User: What is the target, and where does the antibody sit on it?

Expert: It is an acyl carrier protein from Burkholderiales, possibly a single domain of it. The site is mostly loop, flanked by helices. Every structure and binding change here comes from computation, not measurement.

User: Here are the sequences, numbered sequentially along each chain.

Target: MSNKERYDQVFEKCFSVQPGVLDEKFVYNCIPAWDSVGHMGLIAALEEEFDIMMDTEDIIEFGSYTVGIEKLKKYGVDISA

Starting antibody Fv: VH: QVQLQQSDAELVKPGASVKISCKASGYTFTDYYMHWAKQKPEQGLEWIGYINPNNGDTKYNEKFKGKATLTADKSSSTAYMQLNSLTSEDSAVYFCKRSTPGHWGQGTTLTVSS VL: DIQMTQSPASLSVSVGETVTITCRASENIGLQLAWYQQKQGKSPQLLVYAAKLLEDGVPSRFSGSGSGTQYSLKINSLQSEDFGSYYCQHYQNYPLTFGGGTRLEIK

The two are predicted to dock like this:
Amino acid sequence: MSNKERYDQVFEKCFSVQPGVLDEKFVYNCIPAWDSVGHMGLIAALEEEFDIMMDTEDIIEFGSYTVGIEKLKKYGVDISA
Amino acid sequence: QVQLQQSDAELVKPGASVKISCKASGYTFTDYYMHWAKQKPEQGLEWIGYINPNNGDTKYNEKFKGKATLTADKSSSTAYMQLNSLTSEDSAVYFCKRSTPGHWGQGTTLTVSS
Amino acid sequence: DIQMTQSPASLSVSVGETVTITCRASENIGLQLAWYQQKQGKSPQLLVYAAKLLEDGVPSRFSGSGSGTQYSLKINSLQSEDFGSYYCQHYQNYPLTFGGGTRLEIK
């Protein structure tokens, strides 16, 4: 699986959302499941999937699906490749 | 500036096929699903299906299985919808849209006339 | 399949009035709802996503609300450019479905 597919599957599983609905409009609190608890679950799942450890500042600033793509570059994970 | 530029209006005879294009710019084409929708005059909107340009995976509304075929060309950043065995019921404006709730193309009017 | 029931089908109102358009989903859609505006001969344009979040560039006189199965679009102090058609669409699961639309006309 590509990094894009792996990234998308983490979101789809964490939030029970369908393929094809993830873009820059998918933001923190856009659905009930993406609250503070859901956010911690998302970060943990991404850290496990990509074997990384995100800094606190990056966790706090991870406000959307597309912001996450940019943040992961810092950790050597290129989602769009 | 996300932009979806669709091909020109088509006038075709019943029984023919048509292929409508949707050229994407302003973003990474393979990062987002492309959806298609149909709108008949004075009627509502219907979702046709999607394609994932990254891997070619598709999903269709059951109503359009066998009618519509979705493809994508990564090298030209262009999605396509082919409509087969056209009848007057296929006369409509067809839209591509990036993701959902997403961005819309300008629409392509298809007229099927005997 | 989730059915979207949109009402009213049409409204005839004057500039400056306040309008509310509603959509009811046949099952819980978890805020996964968009509102579109469509001018005659044009493509739909996104107004609201995630039931209540305003698309960039959309005037603040538009607002979305609701949860579960009941959703609304409110337009305060209508302007002449607000006349046209409005559609809701859910994106909870496939197939995606649209409300039947609301045609907003000048009185």

Light-chain Gly30 grazes the target's Ile31 and Pro32, and light-chain Ala50 rests against its Cys30. Do G30Y and A50Y together hurt binding?

Expert: Yes, predicted binding falls sharply, and no reliable pose emerges. Two large rings may crowd this loop, but neither can be blamed separately.

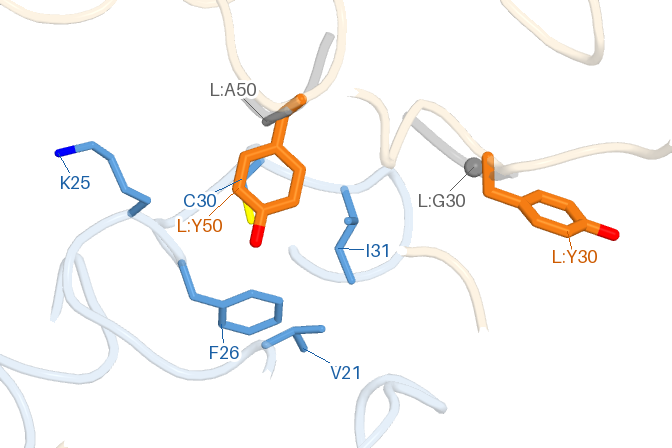
Light-chain A50Y and G30Y near target Lys25, Cys30 and Ile31, with old side chains gray, new ones orange and target residues blue. Each close-up shows one of several predicted models, with close polar atoms joined by dashes; the text counts only contacts that most of the models share.

User: Heavy-chain Tyr50 brushes target Pro19. Does heavy-chain Y50H, paired with light-chain A50S at the Cys30 contact, enhance affinity?

Expert: No, predicted affinity is greatly diminished, again without a dependable pose. Both changes add polarity beside nonpolar target residues, which may be costly, though their effects cannot be separated.

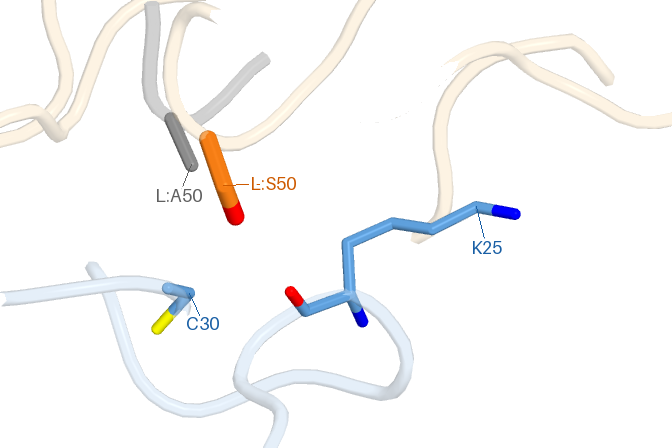
Light-chain A50S with target Lys25 and Cys30.

User: Heavy-chain Arg98, in CDR-H3, forms salt bridges with target Asp23 and Glu24. Gain, loss or no change from R98K?

Expert: A predicted gain, and this design becomes the baseline. Lysine keeps only the Glu24 bridge. Heavy-chain Ser99 gains a hydrogen bond to Asp23, while heavy-chain His103 loses one to Glu24. The smaller charged group may fit this acidic patch better, though the contacts alone don't explain the gain.

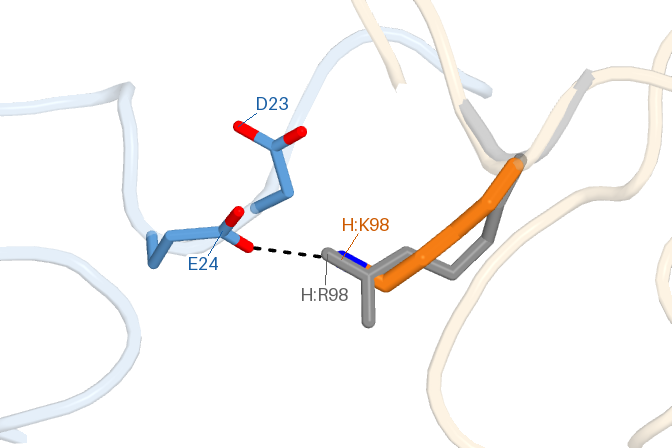
Heavy-chain R98K with target Asp23 and Glu24.

User: Heavy-chain Ser99 now hydrogen-bonds to the target's Gly20 backbone and to Asp23, which it also packs against. Is S99D good or bad for binding?

Expert: Very bad, in the prediction, which settles on no trustworthy pose. A carboxylate would probably repel Asp23, and it cannot donate a hydrogen bond as serine does.

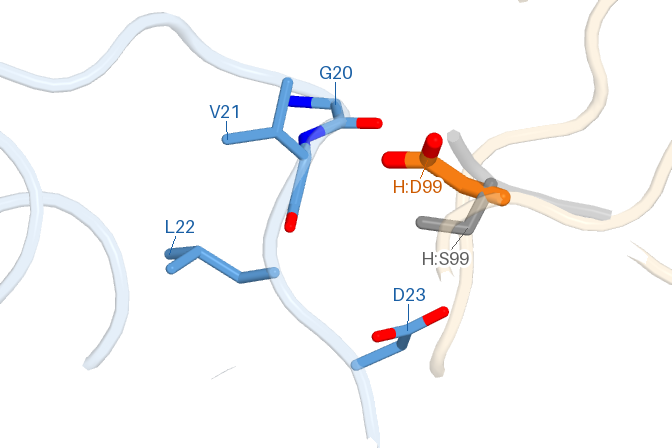
Heavy-chain S99D, laid onto the earlier design's pose, with target Gly20 through Asp23.

User: Replacing that same serine, is heavy-chain S99F a better binder than the baseline?

Expert: No, it is predicted to be far poorer. The ring lies against target Gly20 and Val21, but both hydrogen bonds vanish. Together, the two substitutions suggest this spot needs a small hydrogen-bond donor.

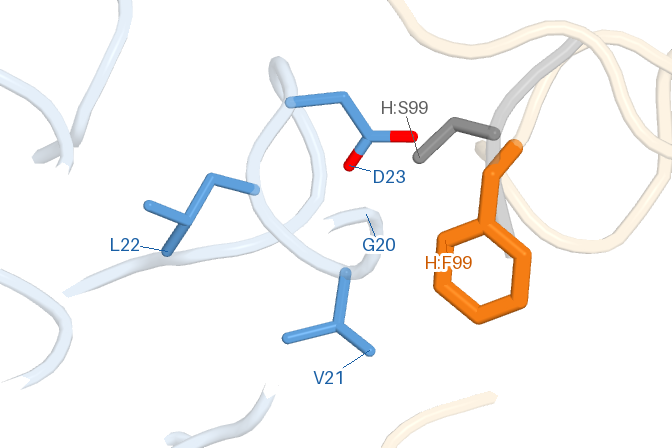
Heavy-chain S99F with target Gly20 through Asp23.

User: Heavy-chain Asp31 touches target Lys4 and Ser80, hydrogen-bonding to both, with the Lys4 bond involving backbone. Is binding lost with D31W?

Expert: No, predicted binding is preserved, and the baseline stands. Tryptophan keeps the backbone bond and both packing contacts, loses the Ser80 bond and reaches target Ile69. The extra packing may offset the lost bond.

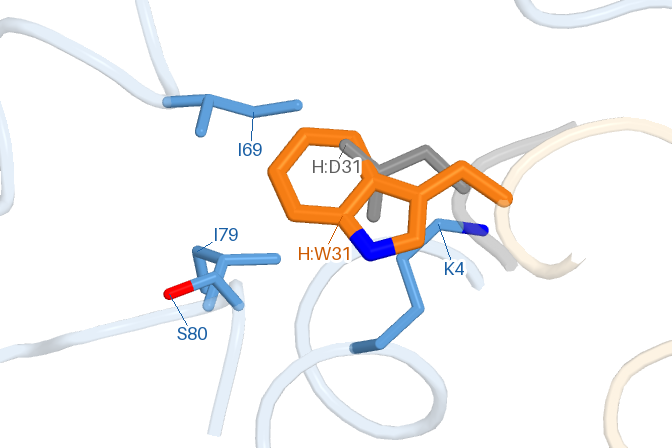
Heavy-chain D31W with target Lys4, Ile69 and Ser80.

User: Light-chain Tyr94, in CDR-L3, lies against target Gln18 and Pro19 and hydrogen-bonds to the Pro19 backbone. Does Y94F hurt?

Expert: Yes, the predicted loss is large. Phenylalanine retains only the Gln18 contact. Heavy-chain Asp31, His35 and Asn55 also lose their hydrogen bonds to target Ser80, Gly20 and Glu5, respectively. The tyrosine hydroxyl seems to help position the whole interface.

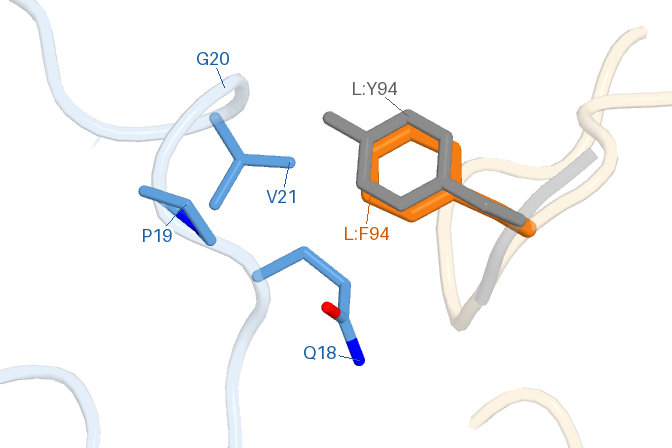
Light-chain Y94F with target Gln18 through Val21.

User: Heavy-chain Tyr32 packs against target Asp23 and Thr66. Does Y32R enhance affinity?

Expert: No, computed affinity is much diminished. Arginine keeps Asp23 and forms a salt bridge with target Glu24, but leaves Thr66. Light-chain Leu31 picks up target Ile31, while heavy-chain Asp31 loses Lys4 and heavy-chain His35 loses its Gly20 bond. A charge pair apparently cannot replace the ring's packing.

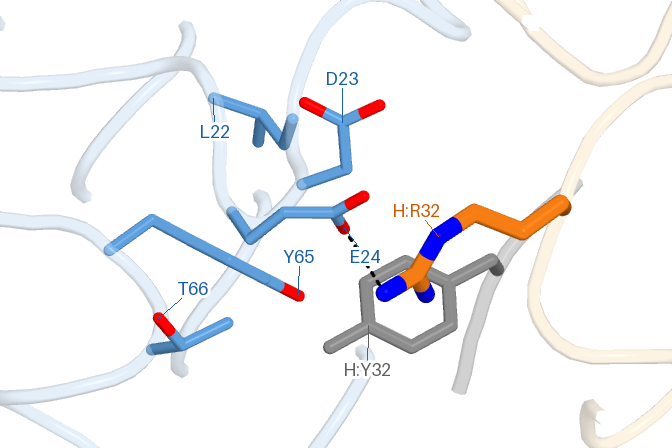
Heavy-chain Y32R with target Asp23, Glu24 and Thr66.

User: Light-chain Gly30 still only skims target Ile31 and Pro32. Gain, loss or no change from G30P?

Expert: No real change is predicted, so glycine stays. Proline settles against Pro32, and light-chain Gln32 gains a hydrogen bond to the target's Cys30 backbone, but these additions seem worth little.

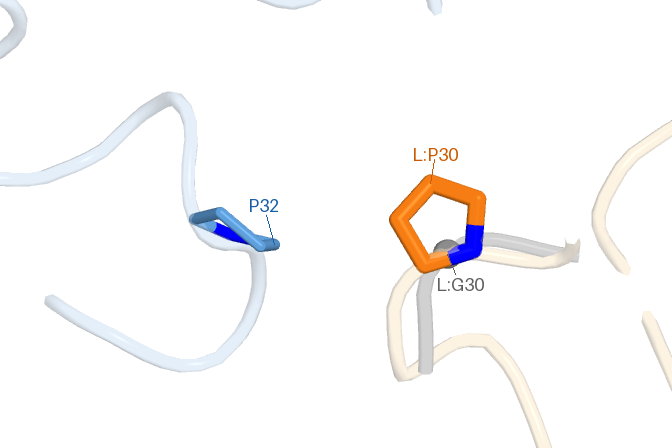
Light-chain G30P with target Pro32.

User: Take that glycine together with heavy-chain Tyr32, the ring against target Asp23 and Thr66. Are light-chain G30M and heavy-chain Y32F good or bad as a pair?

Expert: Good, by prediction, and both enter the baseline. Phenylalanine keeps both contacts, while methionine packs against target Ile31 and Pro32. The light-chain Gln32 bond to Cys30 appears again, and heavy-chain Ser99 loses its Asp23 bond. Added nonpolar contact may help, but neither change can take sole credit.

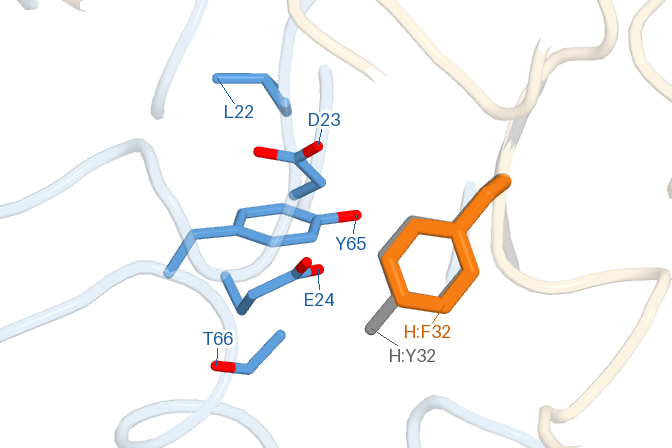
Heavy-chain Y32F with target Asp23, Tyr65 and Thr66.

User: Light-chain Tyr91 rests on target Val21. Does Y91R make a better binder?

Expert: No, a much poorer one is predicted. Arginine still touches Val21 and hydrogen-bonds to its backbone, but heavy-chain Ser99 loses its Gly20 bond. A flexible, charged side chain probably suits this nonpolar spot less than a ring.

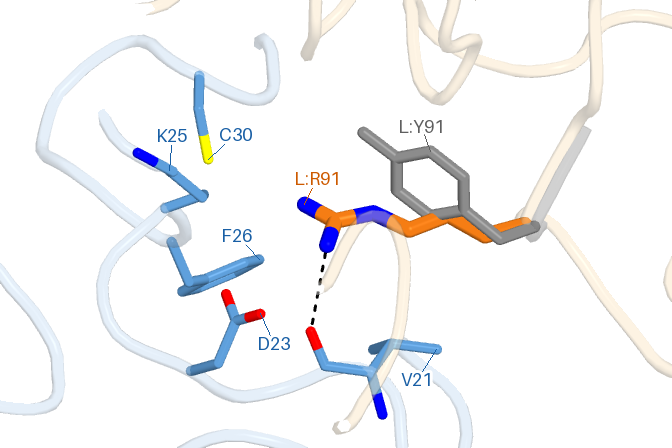
Light-chain Y91R with target Val21, Asp23 and Lys25.

User: Heavy-chain Phe32 spans target Asp23 and Thr66. Is binding lost with F32L?

Expert: Yes, predicted binding declines. Leucine keeps Asp23 but misses Thr66, and heavy-chain Asp31 stops packing against Lys4. Heavy-chain Lys98 gains a bridge to Asp23 and heavy-chain Thr100 meets Val21, evidently without compensating. As with arginine, this suggests an aromatic ring fits best.

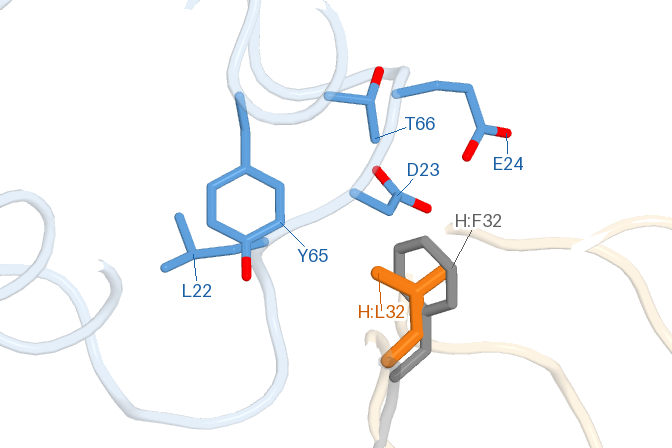
Heavy-chain F32L with target Asp23, Tyr65 and Thr66.

User: Light-chain Tyr94 still holds target Gln18 and Pro19. Does Y94E hurt binding?

Expert: Yes, severely in the prediction, with no convincing pose. Glutamate offers neither the ring nor the hydroxyl donor, and both probably matter here.

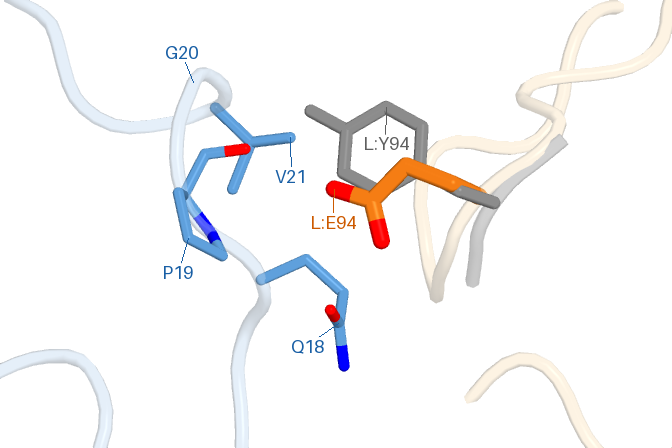
Light-chain Y94E, laid onto the earlier design's pose, with target Gln18 through Val21.

User: Heavy-chain Thr28, in CDR-H1, has no consistent contact with the target. Does T28I enhance affinity?

Expert: Yes, predicted affinity is enhanced, and the change joins the baseline. Isoleucine only grazes target Ser80, too little contact to explain the gain.

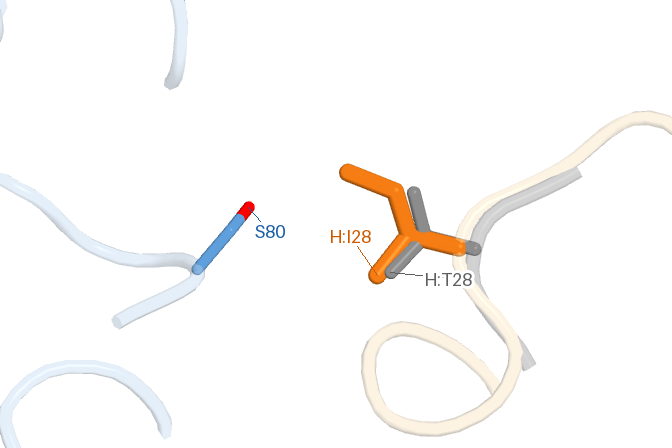
Heavy-chain T28I with target Ser80.

User: In this baseline, light-chain Met30 packs against target Ile31. Gain, loss or no change from M30E?

Expert: A predicted loss. Glutamate only brushes Ile31 and Pro32, although light-chain Leu53 gains contact with target Cys30. A charge seems ill suited to this nonpolar patch.

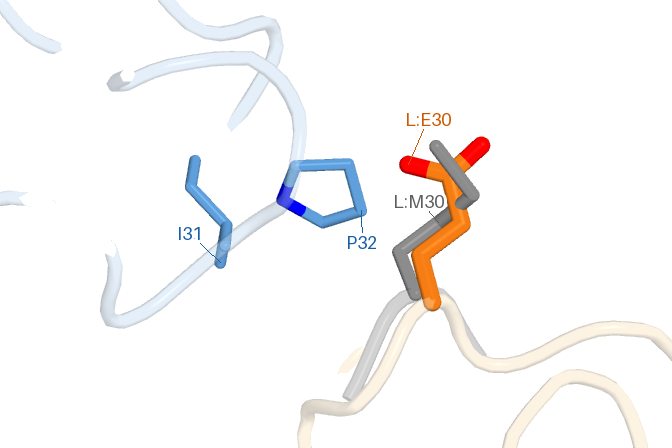
Light-chain M30E with target Ile31 and Pro32.

User: Which design is best overall?

Expert: The one with heavy-chain T28I, Y32F and R98K plus light-chain G30M. It has a confidently modelled interface and is predicted to bind far better than the start.

Its sequence: VH: QVQLQQSDAELVKPGASVKISCKASGYIFTDFYMHWAKQKPEQGLEWIGYINPNNGDTKYNEKFKGKATLTADKSSSTAYMQLNSLTSEDSAVYFCKKSTPGHWGQGTTLTVSS VL: DIQMTQSPASLSVSVGETVTITCRASENIMLQLAWYQQKQGKSPQLLVYAAKLLEDGVPSRFSGSGSGTQYSLKINSLQSEDFGSYYCQHYQNYPLTFGGGTRLEIK

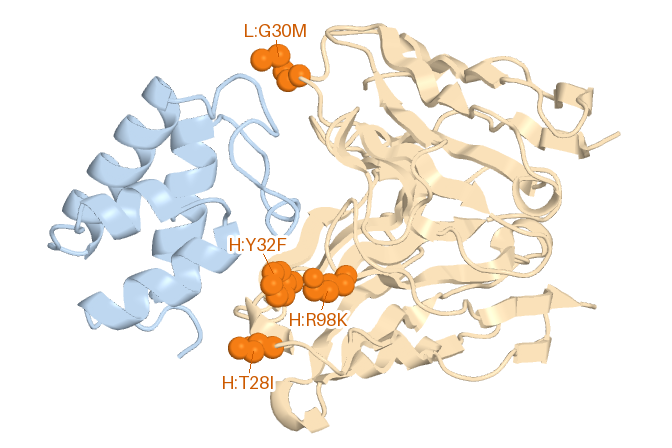
The final complex, with the target pale blue, the antibody pale orange and changed side chains as orange spheres.

User: What does this target want from a binder?

Expert: The predictions favor a close hold on the target loop from Gln18 to Val21: tyrosine at light-chain 94 and serine at heavy-chain 99 for backbone hydrogen bonds, and a ring at light-chain 91. Heavy-chain Tyr33 and His35 also hold this loop, and light-chain Glu55 pairs with target Lys25, though these three go untested.

At the target's Asp23, Glu24 and Thr66, they favor lysine at heavy-chain 98 and an aromatic ring at heavy-chain 32. Near target Ile31, methionine at light-chain 30 beats glutamate. At the edge, isoleucine is favored at heavy-chain 28, and heavy-chain 31 tolerates bulk.

They disfavor acid or bulk at heavy-chain 99, losing the hydroxyl at light-chain 94, and trading the tested rings for charges, even when a new salt bridge or hydrogen bond results. Light-chain Ala50 is safest kept, although it changes only in pairs here.